Client: Which surface of the target does this minibinder cover?

Consultant: It covers a patch of helices and loops on MtbC1, a methanogenic corrinoid protein from Myxococcota, where tryptophan, phenylalanine and methionine lie among polar groups. All structures and changes in binding here are computed, not measured.

Client: The target sequence is: MTPALAQLRERYLRAQLAGDRREAVRLLLEDGLGSGAQIDELQVHVIRAAQDEIGRLWQLNRVSIAQEHMATAISHLSLAALFERATPKPPLDERVLLACVEGELHELPARMVADALELEGFDVRYLGANVPTRDLVAAVQDERPDLIGLSVTMSFNLPALRTAVARVREVSDRPMFIGGHATRWSPGLARELDVTQVGDAELVATARRLVGVEP

The 73-residue starting binder is: MRITFDEFAEEIADIMEVDVDEIRESLREVLEKLGIPVENGGTVYDFSDADIEDIRDNTDRYYYQVWRPRNGR

Here is the predicted structure of the unmutated complex.
């Protein structure tokens, strides 16, 4: 991360915590894109990083529930603003179904995965946060994806992840990947569940490999 | 870092400025969901700094997202 992006992140975070939606978006579009920063750099080094700092400040009781909610809403607005500016690559004709497991309200990481894959040409069916396992299974059957992704941020949702994988396996043999902060807690989890763990840097390459598309 | 269950609950409750008994319940449920045994308040754990931070964050989020709604708070 460059010093310029770090400085932009600090200003963006201040706008988020002040609830200043217009300034937060202006910083990204004018001071970010307008200064030559790439969309993926802004997503990772400004939006994601600021949201991670908000989580830390929450843990320290330095931000209120209202501030965290306002900041999260601004993060979603920010992602939409950047996505609108992006030009997707040609369609790959590969469908990805992506969901946050039951109980998982932290939607931002999964949305960033959805946006990244869509810009790379995947047909993304993003179900959002807190998807009950039975509805996930129904969606797998209805949408017939080539690839299924599950997001888990809070470690207390790991049992829901285990249930979701088991239930999806009952109706689909398509590749599955998992991601999110909670997967760091259990390094052997992906091996245990016979799924692929994905991090930000290798997301697109891994998704392409899993569906059999050249890097 | 070595820490007992009660010490951990007290630290979290102090930071959150919330009743320690409510935090004890939330911490217990979080640890159980992680597969970490909780026998009593004197149970001693040896957690890394990263694990301490993660469990604290999970207990905080669990308290507001799950515990309070379940208990009419």

How do they meet?

Consultant: Mostly through binder helix 3, which runs past the target's W58, Q59, M154, S155, F156 and W185. Helix 2 also meets target S155, F156 and W185, while helix 1 reaches target N61. Each mutant is made from the running best and compared with it.

Client: What happens with E17N in a binder loop and N58Q in helix 3?

Consultant: The mutant ranks far lower. Binder E17 only grazes target N61, but N58 rests against target M154, S155 and F156 and hydrogen-bonds to the backbone there. A longer glutamine may misplace that amide, though the mutant has no reliable pose and the mutations aren't separated. The start stays.

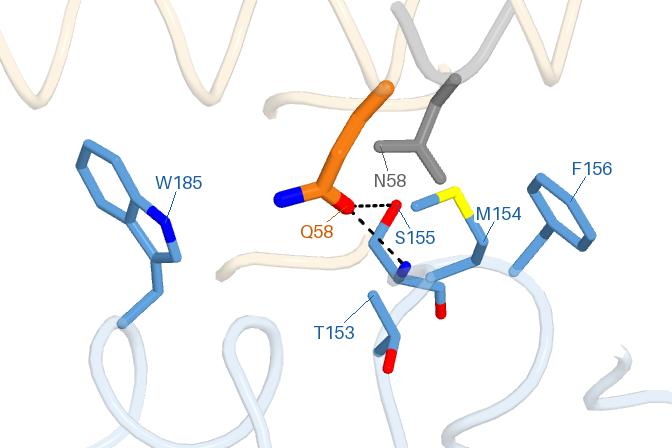
N58Q is shown with the old side chain gray, the new one orange, and target residues including M154, S155 and F156 blue. The close-ups each come from a single predicted structure, whose polar contacts are dashed; the text counts only contacts that most of the models share.

Client: And R61T, in helix 3?

Consultant: Computed binding goes up, making this the running best. Arginine lies against target W58, H106 and M154 and forms a salt bridge with E68. Threonine keeps only M154 and adds F156, while binder D60 loses its hydrogen bond to target W58. A compact, branched side chain seems to suit this nonpolar spot enough to offset the losses.

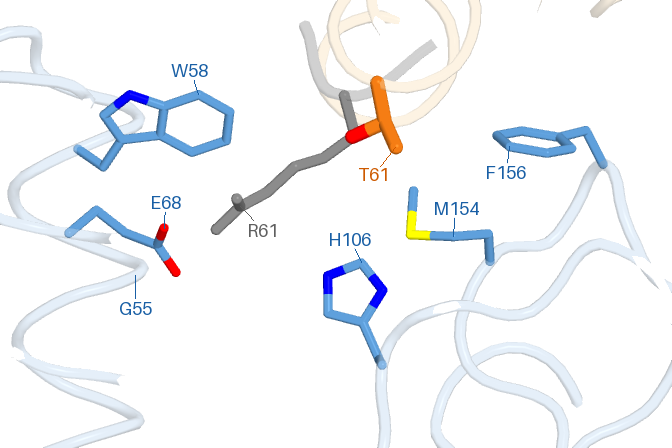
R61T appears with target W58, E68, H106, M154 and F156.

Client: What about I55F, T61M and Y62T, all in helix 3?

Consultant: That is a far poorer predicted binder, and it is dropped. In the running best, I55 touches target W185, T61 touches M154 and F156, and Y62 touches F156. The mutant can't be placed reliably, so crowding at 55 or 61 and the missing ring at 62 are only possible causes.

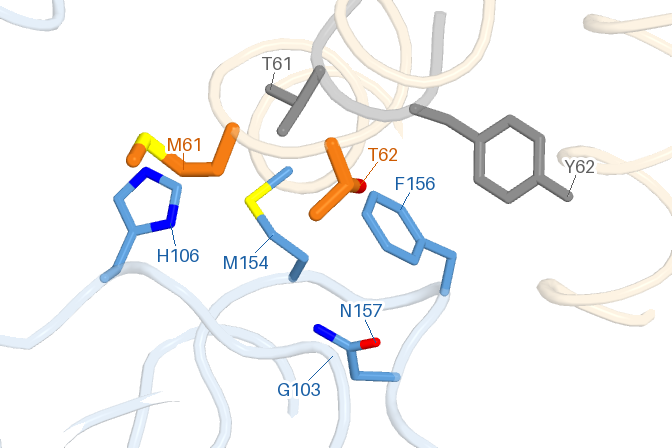
T61M and Y62T are overlaid on the earlier pose near target M154 and F156.

Client: How does D54S, in the same helix, fare?

Consultant: Computed binding falls sharply, leaving no dependable pose, so D54 stays. The aspartate hydrogen-bonds to target S155 and forms a salt bridge with R184. Serine is shorter and uncharged, which suggests that this position needs the carboxylate's reach, its charge or both.

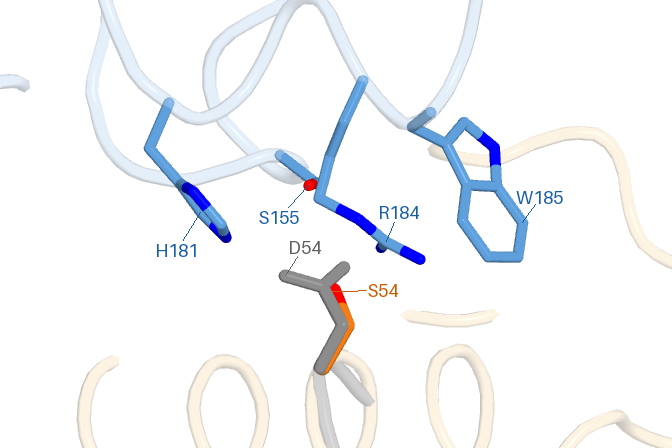
D54S is overlaid on the earlier pose among target S155, H181, R184 and W185.

Client: Suppose K33E in helix 2 comes with N58H?

Consultant: The pair underperforms badly in silico and is set aside. Binder K33 leans on target F156, close to where N58 bonds to the target backbone. Reversing the charge or replacing the amide with a ring could disturb that region, but there is no trustworthy structure to check.

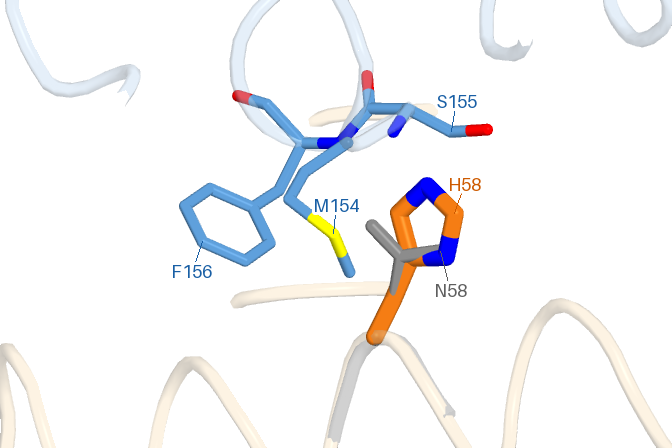
N58H is laid onto the earlier pose beside target M154, S155 and F156.

Client: What do D57W, T61W and Y62I do in helix 3?

Consultant: They are predicted to destabilize the complex greatly, and none is kept. Binder D57 only brushes target W58, Q59 and M154, while T61 and Y62 cover target F156. The tryptophans may be too bulky, or isoleucine a poor substitute for the ring; the mutant's placement is too uncertain to tell.

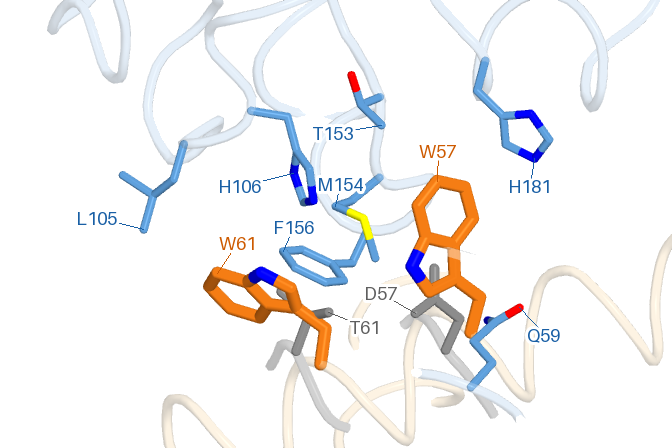
T61W and D57W appear with target Q59, H106, M154 and F156.

Client: And L34R in helix 2, with N58I and D60L?

Consultant: This mutant ranks far below the running best. Binder L34 sits against target S155 and W185, and D60 against target W58. No convincing pose emerges. Isoleucine cannot make the side-chain hydrogen bonds of N58, and arginine brings charge to a leucine site, but no single mutation can be blamed.

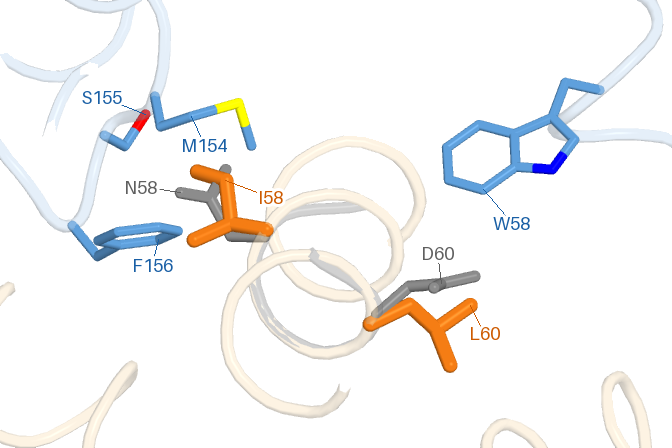
N58I and D60L are overlaid on the earlier pose with target W58, M154, S155 and F156.

Client: What about D57Y alone?

Consultant: It is a better predicted binder and is carried forward. Where aspartate hardly reaches the surface, tyrosine settles against target Q59 and M154 and hydrogen-bonds to H106. Filling that gap appears to outweigh losing the hydrogen bond from binder Q65 to the backbone of target G103.

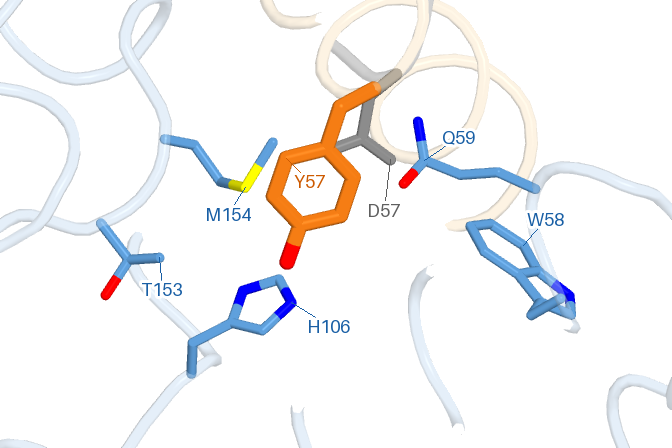
D57Y is shown with target W58, Q59, H106 and M154.

Client: How does N58H do alongside Q65Y, further along helix 3?

Consultant: Computed binding drops steeply, and the running best stands. Binder Q65 contacts target L105, but the new side chains can't be located with confidence. Every mutant so far that replaces N58 loses its pose, which points toward its bonds to the target backbone, although other mutations always accompany it.

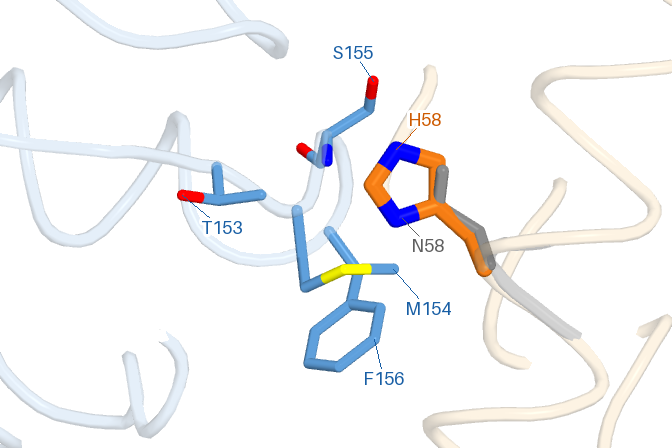
N58H is placed on the earlier pose near target T153, M154, S155 and F156.

Client: What comes of M16R in helix 1 with D60A in helix 3?

Consultant: The mutant ranks higher and becomes the running best. Methionine merely skims target N61, whereas arginine lies along W58 and N61 and hydrogen-bonds to the W58 backbone. Alanine keeps the aspartate's contact with target W58. Elsewhere, binder D51 gains a salt bridge with target R184, and binder K33 and Y57 reach target P159 and W58, respectively. Either mutation could be responsible.

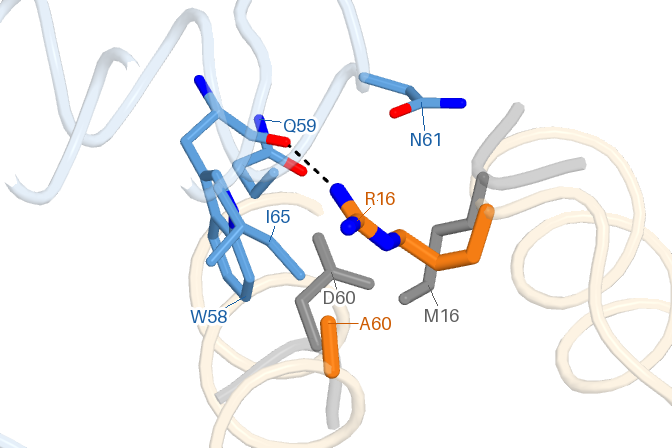
M16R and D60A appear with target W58, Q59, N61 and I65.

Client: And Y64F, in helix 3?

Consultant: It ranks about the same, so Y64 stays. Both rings rest on target W58 and I65, suggesting that the hydroxyl adds little.

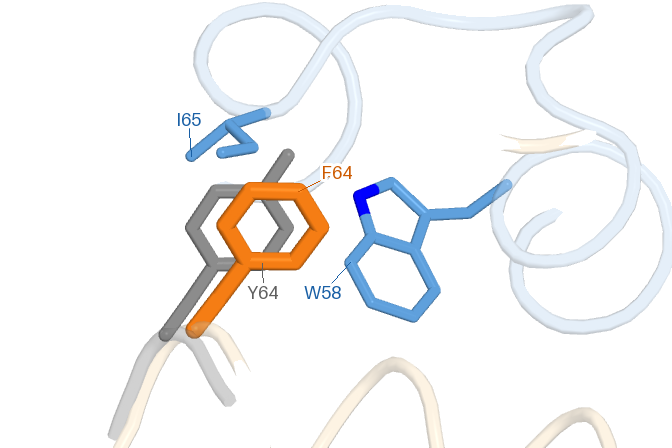
Y64F is shown beside target W58 and I65.

Client: What happens with L34Q and N58S?

Consultant: Together they underperform in silico and are not kept. Glutamine hydrogen-bonds to target S155 but gives up leucine's contact with W185. Serine loses the asparagine's bonds to the target backbone and scarcely meets M154, S155 and F156, probably because it is too short. The salt bridge from binder D51 to target R184 also goes. Both mutations may contribute.

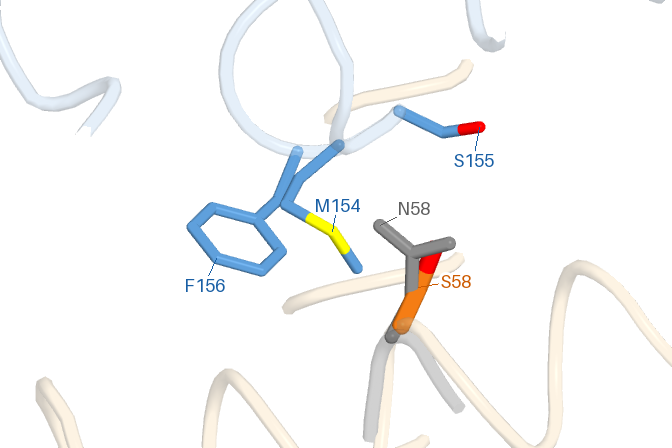
N58S appears with target M154, S155 and F156.

Client: How about R56Q in the binder's helix 3?

Consultant: Computed binding is essentially unchanged, and arginine is retained. It lies against target Q59 and hydrogen-bonds to it, while glutamine makes only glancing contact. Binder E53 gains a backbone hydrogen bond to Q59, so the loss may be offset or simply unimportant.

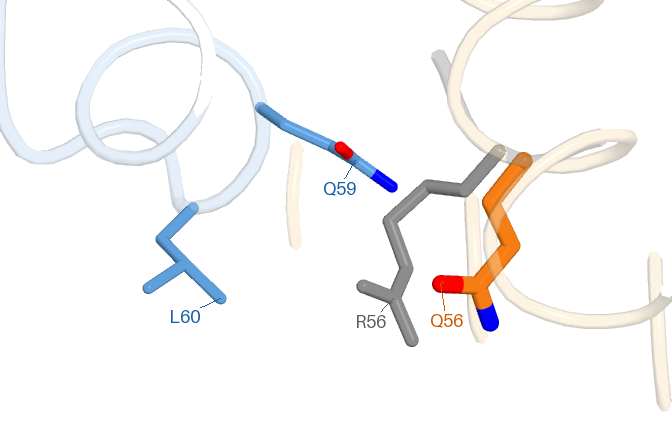
Binder R56Q is shown with target Q59 and L60.

Client: What does Y64D do?

Consultant: It ranks level with the running best and isn't adopted. Aspartate gives up the ring's packing on target W58 and I65, just grazing W58, while binder R16 and Y57 pick up target Q59 and G55, respectively. The ring seems dispensable here.

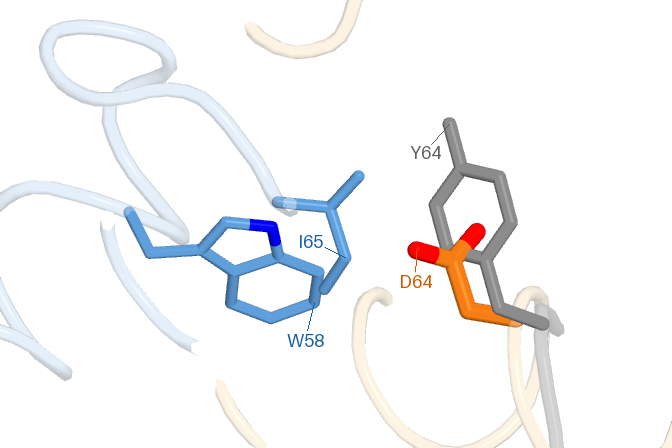
Y64D appears next to target W58 and I65.

Client: And Y57E?

Consultant: It performs about equally in silico, so Y57 remains. Glutamate still lies against target Q59 and M154 but loses W58 and the hydrogen bond to H106. Binder D51 also loses its salt bridge to target R184, and D54 a hydrogen bond to target W185. Since tyrosine outranks aspartate yet ties with glutamate, reach may matter more than aromaticity.

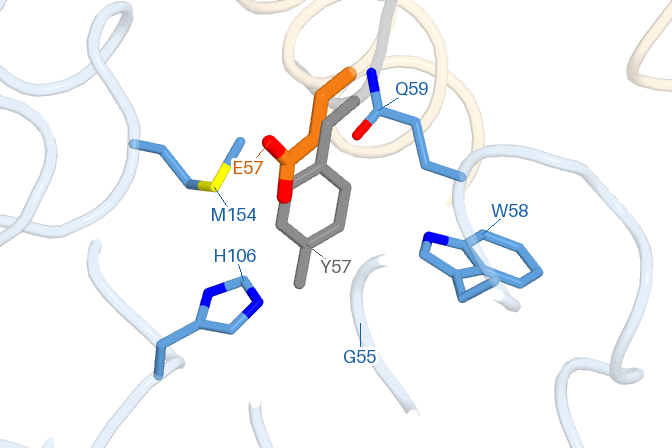
Y57E is shown among target W58, Q59, H106 and M154.

Client: What about K33S, L34M and Y64F together?

Consultant: They are predicted to stabilize the complex, and all are carried forward. Lysine touches target F156 and P159; serine instead nestles against S155 and F156, hydrogen-bonding to S155 and the F156 backbone. Binder M34 and F64 keep their predecessors' partners. Nearby, binder D54 trades its bond to target S155 for a salt bridge with R184, and binder N58 gains a bond to S155 while losing that to the F156 backbone. Y64F alone is neutral, so the helix 2 pair is the likelier source.

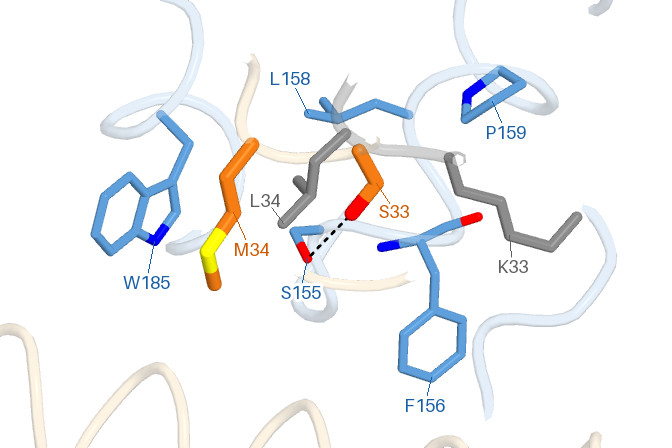
K33S and L34M appear with target S155, F156, P159 and W185.

Client: How do R16H and M34R fare?

Consultant: They make a much poorer predicted binder and are discarded. Histidine loses target W58, bonding to the backbone of Q59 instead. Arginine at 34 still contacts target S155 and W185, even adding a hydrogen bond to S155, but binder I36 leaves W185, D51 loses its salt bridge, and E53 leaves target Q59. A positive charge near target R184 and W185 may be disruptive, though the histidine could matter too.

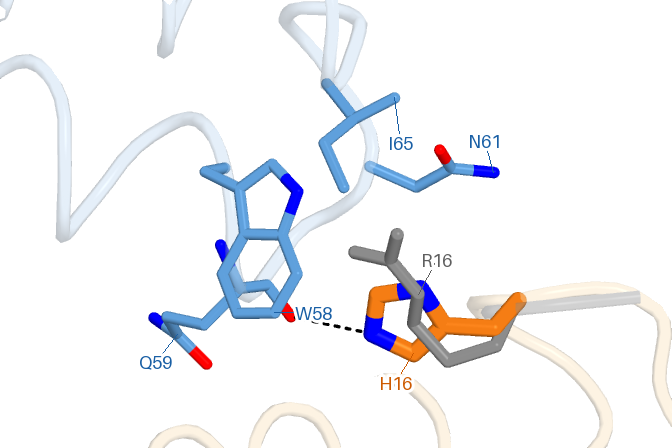
R16H is shown with target W58, Q59, N61 and I65.

Client: And M34L by itself?

Consultant: Computed binding goes down, so methionine stays. Both side chains touch target S155 and W185, but with leucine, binder I36 loses W185 and S33 no longer packs against S155. New contacts from binder S33 to the S155 backbone and from D54 to target H181 apparently don't compensate. Flexible methionine may let its neighbors fit better, at least alongside S33.

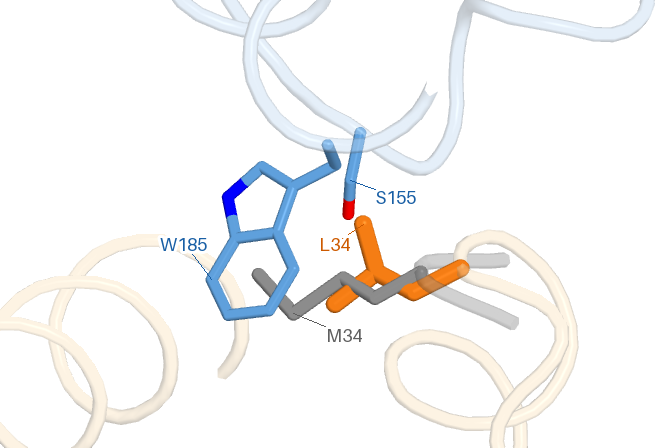
M34L appears beside target S155 and W185.

Client: Which design is best overall?

Consultant: The one carrying M16R, K33S, L34M, D57Y, D60A, R61T and Y64F. It ranks far higher than the start, and its interface is predicted with confidence.

Its sequence is: MRITFDEFAEEIADIREVDVDEIRESLREVLESMGIPVENGGTVYDFSDADIEDIRYNTATYYFQVWRPRNGR

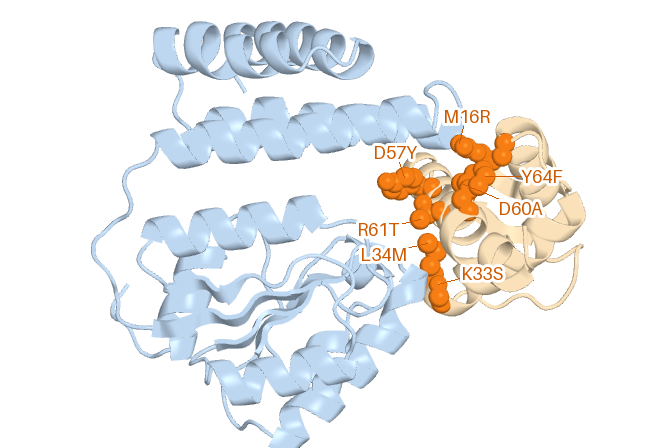
The whole final complex shows the target pale blue, the binder pale orange, and side chains that differ from the start as orange spheres.

Client: So what does this target want from a binder?

Consultant: The predictions favor a close fit around target M154, S155, F156 and W185. On the binder, that means aspartate at 54 near target R184, compact threonine at 61 and methionine at 34, each supported by a single mutation. Asparagine at 58 and serine at 33 supply hydrogen bonds around target S155, and I55 and Y62 cover target W185 and F156, though their support comes only from combined mutations.

Around target W58 and Q59, the predictions favor a side chain at binder position 57 long enough to reach both Q59 and M154, and arginine at 16 together with alanine at 60. Binder positions 56 and 64 tolerate the substitutions tried. The predictions argue against serine at 54 and, less directly, against replacing N58, putting arginine or glutamine at 34, or adding bulk at 61.